Q: The target is the ribonuclease VapC from Myxococcales, possibly just one domain: MTVASTQLLLDTNILVHIFRGRTAAAVLERKYQFGQRSPRPAISVVSKGEILSLALQFGWGTDKVTRVEDTLARMPTVDISSRVVHDAYARLDHASTTQGITMGKNDLWIAASALVVDATLLTMDDDFGHLVPQGLRLERVQEAALRSEP

The starting binder is a nanobody: QVQLVESGGGSVQAGGSLRLSCAASGRTDIIIAMAWFRQAPGKERENVAVILTVNGITYYAESVKGRFTISRDNAKNTVYLQMNSLKPEDTAVYYCAAKSVYSKPPDGEEAYDYWGQGTQVTVSS

Predicted complex (target, then binder):
């Protein structure tokens, strides 16, 4: 019998849906209970940079950017400066390369962040599946599910 | 290349307390989780408590929640299990284990690469 980690680590695309779409945010909250979870869902520090870049690309106004920044500041964040995260990154990148799969560098950092805190990576991206044999726990959200009604 | 040495086991009356220690040495910079497991006679080994090294988050088996506390002294690379309100069913050999960033299984005791020798805990009624 094993005590399993219950922490989620949210990929950037999950954050985008939370901040951009009221329906998607409500569906995600209902399914995953973000506000009620202990420990609270985490993000990689890499996702902070990505979401702020997307805010510029989407032209979000000052008030929305302030709310996004406030939300990100309260979320548990996995830094990428420690040796254990670097070793995780290197192992996941090597595993991808030896399988002939080219991954985005930020996706590798996000997966490494999830691995070192023993979290389940919650993502809409289908590019992470080959990392499950390397120890990555993965929950993929289908876009169709974000439009579901009770 | 991680060595784990447990200490603190022994005999105690029901309702008593014990504190187990696990000193880690070697390549401790690759460890992402440390855990306590136990194995009672005739039973399968079970995970009791886990502590993550990166963020300090802890997890407990339901049977020990509220009675046992796992903690870590980062400066000494030592993990503790404080066991309070002990019951006869807590009688077991307790093992310290560590999971490295290189472990491949996502769950279960197979994910733990390094194990101590175990220390006996006996709780009499």
């Amino acid at each position: 019998m094993t005590v399993a980690s219950t922490q989620l680590l949210l990929d950037t695309n999950i954050l985008v849906h939370i901040f951009r779409g009221r329906t998607a945010a409500a569906v995600l909250e209902r399914k995953y209970q973000f506000g009620q979870r202990s420990p609270r869902p985490a993000i990689s520090v890499v996702s902070k940079g990505e979401i702020l870049s997307l805010a510029l690309q989407f032209g979000w106004g000052t008030d929305k950017v302030t709310r996004v920044e406030d939300t990100l500041a309260r979320m548990p964040t996995v830094d990428i400066s420690s040796r254990v995260v670097h070793d995780a990154y290197a192992r996941l990148d090597h595993a991808s390369t030896t399988q002939g799969i080219t991954m985005g560098k930020n996706d590798l950092w996000i997966a490494a962040s999830a691995l070192v805190v023993d979290a389940t990576l919650l993502t809409m991206d289908d590019d992470f599946g080959h990392l499950v044999p390397q120890g990555l726990r993965l929950e993929r959200v289908q876009e169709a599910a974000l439009r579901s009604e009770p | 290349q991680v060595q784990l040495v447990e200490s603190g086991g022994g005999s105690v009356q029901a309702g008593g307390s014990l504190r187990l220690s696990c000193a880690a040495s070697g390549r401790t910079d690759i460890i992402i989780a440390m855990a306590w497991f136990r194995q009672a006679p005739g039973k399968e080994r079970e995970n009791v408590a886990v502590i993550l090294t990166v963020n300090g988050i802890t997890y407990y088996a339901e049977s020990v929640k509220g009675r046992f506390t796992i903690s870590r002294d980062n400066a000494k690379n030592t993990v503790y299990l404080q066991m309070n309100s002990l019951k006869p069913e807590d009688t077991a050999v307790y093992y310290c284990a560590a999971k490295s960033v290189y472990s491949k299984p996502p769950d279960g005791e197979e994910a733990y690469d390094y194990w101590g020798q175990g220390t006996q805990v006996t709780v009499s009624s």

Where does it sit?

A: On a site of helices and loops, including the target's N-terminal stretch, hydrophobic Val116 and Val117, and charged Asp87, Arg91 and Asp118. Numbering is sequential along each chain. All structures and outcomes here are computed, not measured.

Q: Binder Tyr102, in CDR3, rests against target Asp87 and Arg91. Does Tyr102Phe improve binding?

A: No, predicted binding stays about the same. Phenylalanine keeps both contacts, so the hydroxyl seems dispensable here. The starting design remains the reference, the best so far, on which each candidate is built.

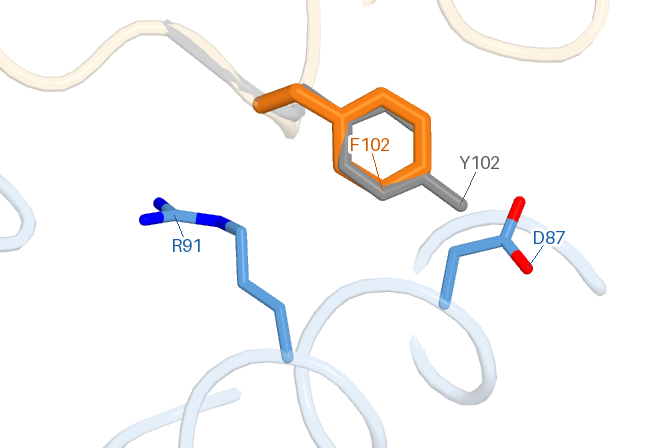
Tyr102Phe, with the old side chain gray, the new one orange, and target Asp87 and Arg91 blue. Here and below, any dashes link polar atoms that lie close in one sampled model; only those that persist from model to model count as bonds in the text.

Q: At the same spot, is Tyr102Val better, worse or the same?

A: Far worse in the prediction, with no reliable pose. Short, branched valine probably cannot replace an aromatic ring's broad packing surface.

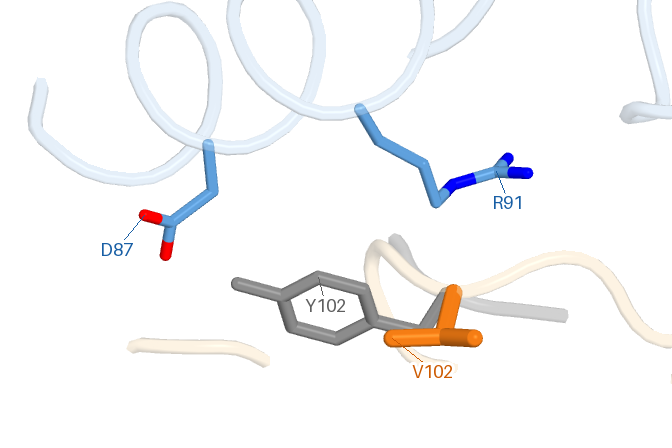
Tyr102Val overlaid on the reference pose, beside target Asp87 and Arg91.

Q: Binder Asp29 in CDR1 grazes target Arg83 and Val84. In CDR3, Lys104 brushes target Arg91, Pro133 and Gln134, and Gly108 brushes Thr2. What is the impact of Asp29Asn+Lys104His+Gly108Leu?

A: Negative, as modelled. Asn29 now skims target Val116, Val117 and Asp118, the other two hold no stable contact, and packing elsewhere on target Pro39, Val84 and Val117 is reduced. No single edit can be blamed.

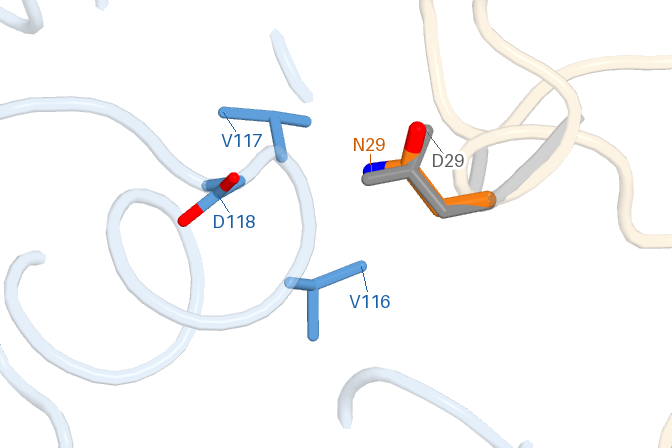
Asp29Asn near target Val116, Val117 and Asp118, with the old binder overlaid on the new pose.

Q: Binder Ile57, in CDR2, lies against target Pro39. Does Ile57Asn strengthen binding?

A: Yes, predicted binding goes up, and this becomes the reference. Asn57 hydrogen-bonds to target Gln7, probably gaining from a polar partner that isoleucine's side chain cannot use.

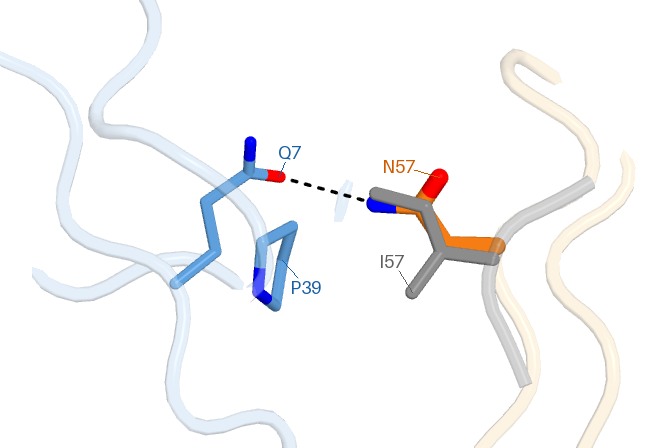
Ile57Asn with target Gln7 and Pro39.

Q: Binder Ile31 and Val50 lightly touch target Val84 and Val3 respectively, while Tyr102 now adds a hydrogen bond with target Asp87 to its packing. How does Ile31Asp+Val50Gly+Tyr102Lys compare?

A: It is predicted to be far worse, without a dependable pose. Replacing the ring with a positive charge beside target Arg91 may contribute, but the edits are not separated.

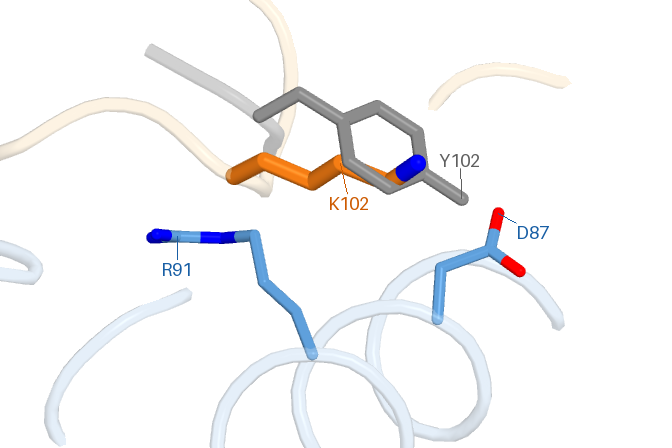
Tyr102Lys overlaid on the reference pose, beside target Asp87 and Arg91.

Q: Binder Pro105 sits against target Pro133, Gln134 and Gly135, next to the loosely touching Lys104. What is the effect of Tyr102Phe+Lys104Thr+Pro105Gly?

A: Strongly negative in the prediction, with no convincing placement. Phenylalanine was tolerated earlier, though here it forfeits the bond to target Asp87. Trading rigid proline for glycine may also loosen CDR3.

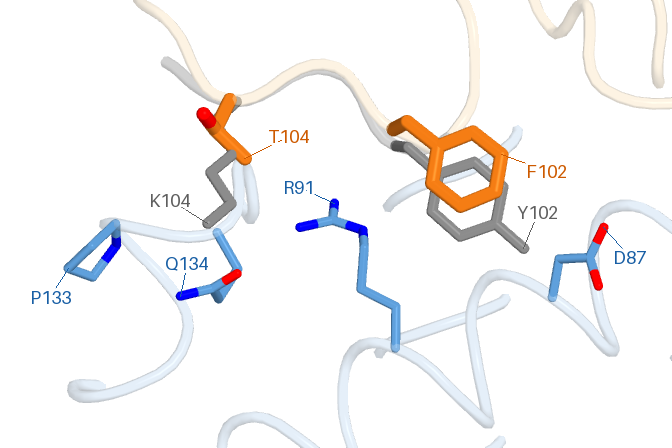
Tyr102Phe+Lys104Thr overlaid on the reference pose, with target Asp87, Arg91, Pro133 and Gln134.

Q: Binder Pro106, in CDR3, has no consistent target contact. Does Pro106Ile help?

A: No, predicted binding is much worse. Isoleucine finds no partner either. Binder Asp107 gains a salt bridge to target Arg137 and Asp29 packs against target Arg83, but Tyr102 loses its bond to target Asp87 and Asn47 leaves target Thr2. These mixed changes do not clearly explain the drop.

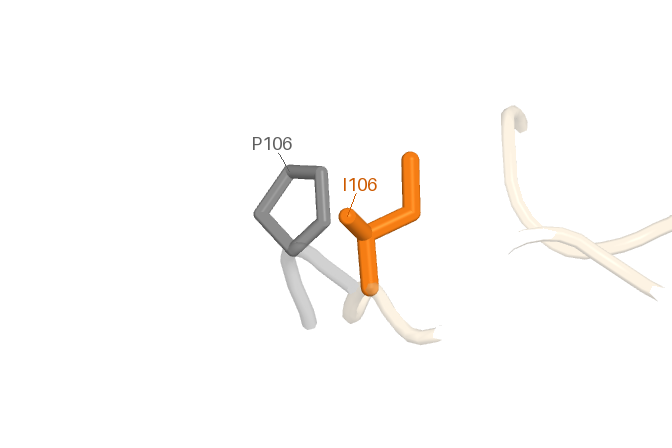
Pro106Ile, with no target residue close enough to draw.

Q: Binder Ser103 only brushes target Arg91 and Gln134. Is Ser103Asn better, worse or the same?

A: Far worse, as computed, and the pose is uncertain. No contacts are available to explain why.

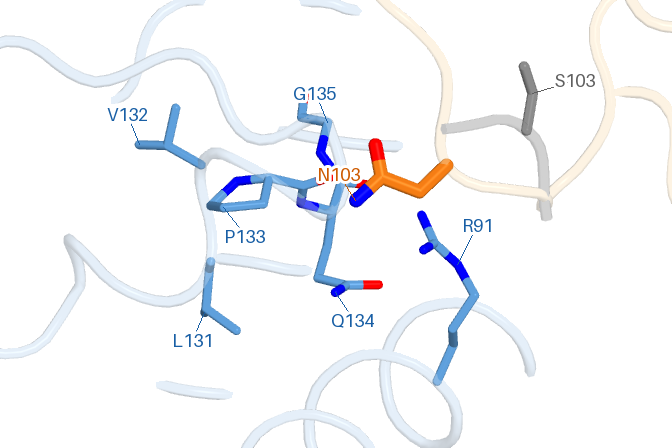
Ser103Asn overlaid on the reference pose, near target Arg91 and Leu131 through Gly135.

Q: Binder Leu52, in CDR2, leans on target Val117 and Asp118, and Lys99, in CDR3, just reaches that aspartate. With the lightly touching Ser103 changed too, what does Leu52Ile+Lys99Arg+Ser103Asn do?

A: Its predicted effect is positive, making it the reference. Arg99 forms a salt bridge with target Asp118, Ile52 packs against Val117, and Asn103 stays peripheral. Binder Val50, Asn55 and Asn57 gain contacts with target Val3, Gln7 and Pro39 respectively. Arginine's broad charged group plausibly suits the aspartate, but credit belongs to the combination, which includes an edit that was harmful alone.

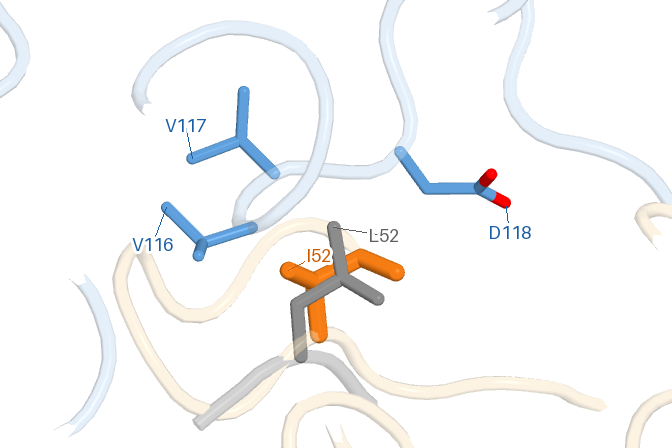
Leu52Ile with target Val116, Val117 and Asp118.

Q: Binder Tyr59, in CDR2, hydrogen-bonds to target Ser5 and packs against it and Pro39. Binder Ile30 skims target Val84 and Asp87, and Asp107 skims target Thr2 and Ala4. Does Ile30Asn+Tyr59Ser+Asp107Gly bind better?

A: No, it is expected to bind far worse. Ser59 only grazes target Val3 through Ser5, Gly107 loses contact, and Asn30 remains marginal. New contacts form with target Thr2, while packing on Val3 and Gln134 is reduced. The missing ring is a plausible cause, though not isolated.

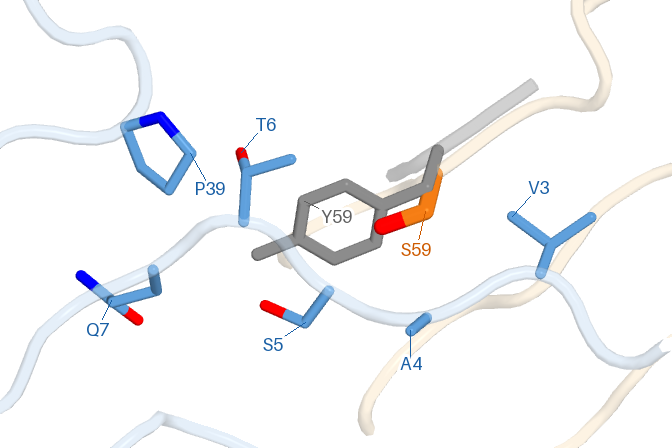
Tyr59Ser with target Val3 through Gln7 and Pro39.

Q: Binder Asp29 still grazes target Arg83 and Val84. How does Asp29Arg compare with the reference?

A: Far worse, as modelled. Arg29 lies near target Arg83, suggesting charge repulsion. Binder Arg27 moves away from that arginine, and framework Asn47 loses hydrogen bonds to the backbone of target Met1 and Val3.

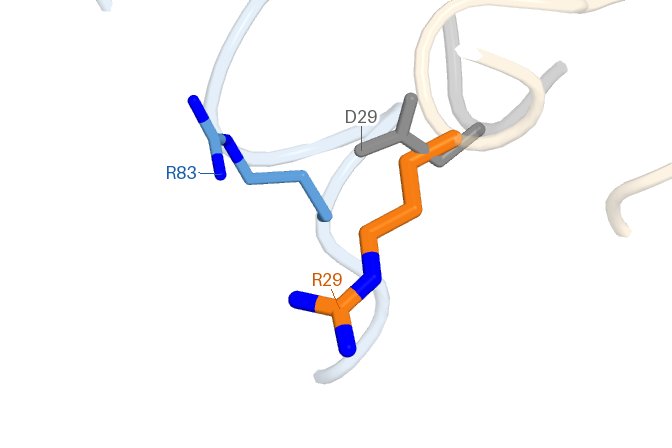
Asp29Arg with target Arg83.

Q: Binder Pro106 still lacks a steady partner. What is the impact of Pro106Ile on the present reference?

A: Positive in the prediction, so it is carried forward. Ile106 packs against target Gly135 and Arg137 and makes a backbone hydrogen bond to the latter, although binder Asn47 loses its bond to target Met1. The three edits adopted since its earlier appearance probably position CDR3 so that isoleucine can reach this loop.

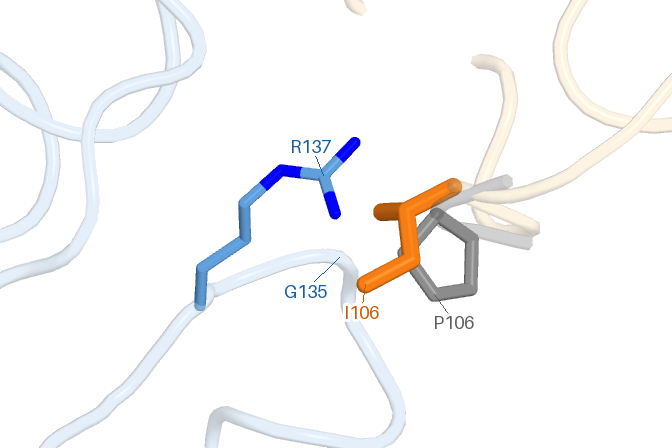
Pro106Ile with target Gly135 and Arg137.

Q: Binder Arg27, in CDR1, sits near the like-charged target Arg83. Does Arg27Trp improve binding?

A: No, predicted binding falls sharply, with no trustworthy pose. Tryptophan's bulk may cost more than relieving the repulsion gains.

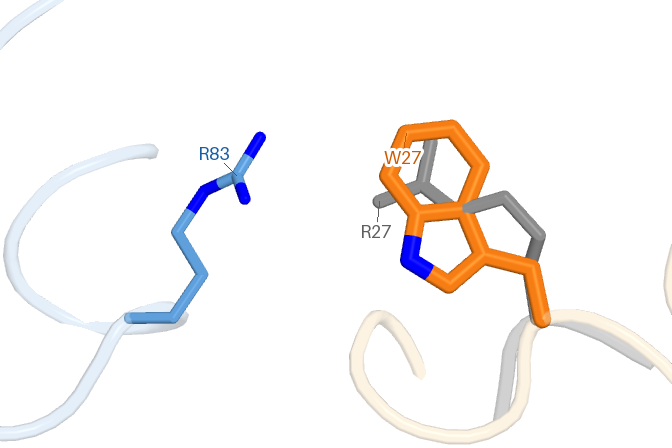
Arg27Trp overlaid on the reference pose, beside target Arg83.

Q: Binder Arg27 and Asp29 both neighbor target Arg83, and Tyr59 now covers target Ala4, Ser5 and Pro39. Is Arg27Trp+Asp29Phe+Tyr59Thr better, worse or the same?

A: Far worse, as computed, again without a settled pose. Arg27Trp is damaging alone, so this says little about the other two.

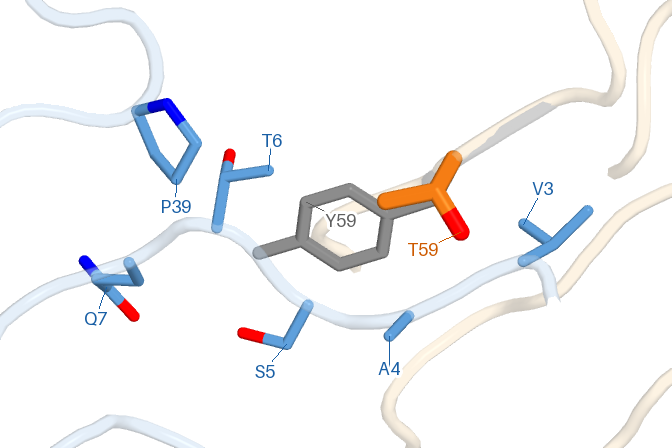
Tyr59Thr overlaid on the reference pose, with target Val3 through Gln7 and Pro39.

Q: Binder Tyr59 also hydrogen-bonds to target Ser5. What is the effect of Tyr59Phe?

A: Negligible in the prediction, so the reference stands. Phe59 keeps packing against target Ser5 and Pro39 but loses the hydrogen bond and the Ala4 contact. The ring probably matters more than the hydroxyl, though new backbone bonds elsewhere to target Met1 and Thr2 may compensate.

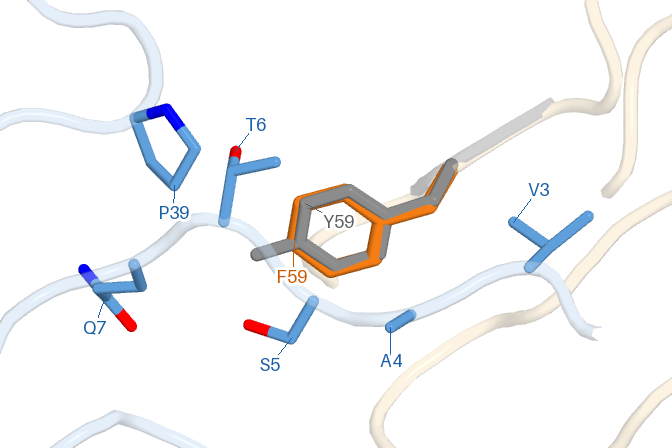
Tyr59Phe with target Val3 through Gln7 and Pro39.

Q: Binder Ile52 rests on target Val117. Does Ile52Val bind better?

A: No, modelled binding is far worse. Valine still meets Val117, but the pose shifts, and binder Asn47 and Tyr59 lose packing on target Val3 and Ala4 respectively. Isoleucine's extra carbon may help seat the whole binder.

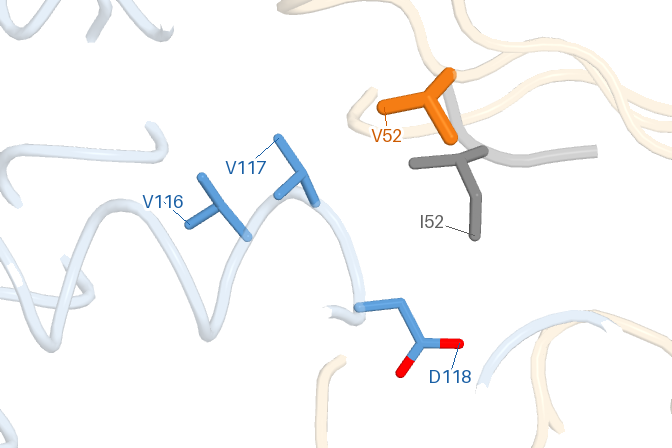
Ile52Val with target Val116, Val117 and Asp118.

Q: Which candidate is best overall?

A: Leu52Ile+Ile57Asn+Lys99Arg+Ser103Asn+Pro106Ile, predicted to bind far better than the start, with a confidently modelled interface: QVQLVESGGGSVQAGGSLRLSCAASGRTDIIIAMAWFRQAPGKERENVAVIITVNGNTYYAESVKGRFTISRDNAKNTVYLQMNSLKPEDTAVYYCAARSVYNKPIDGEEAYDYWGQGTQVTVSS

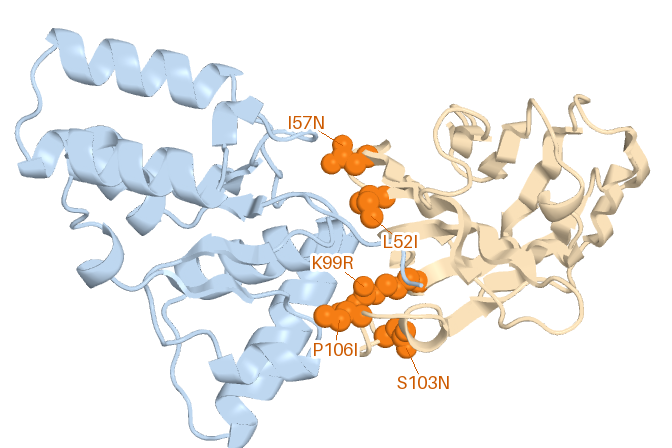
The final complex, with the target pale blue, the binder pale orange and the changed side chains as orange spheres.

Q: What does this target want from a binder?

A: In CDR2, the predictions favor a hydrophobic side chain larger than valine at 52 against target Val117, a hydrogen-bonding asparagine at 57 for target Gln7, and an aromatic ring at 59 over target Ser5 and Pro39. In CDR3, they favor a ring at 102 against target Asp87 and Arg91, and arginine at 99 facing target Asp118, together with binder Ile52 and Asn103. Isoleucine at 106, against target Gly135 and Arg137, helps only once that trio is present.

They disfavor valine at 52 or 102, arginine at 29 or tryptophan at 27 near target Arg83, and combinations that remove the ring at 59 or the proline at 105. An edit in CDR3 is best judged in context, since its predicted effect can reverse as other positions change.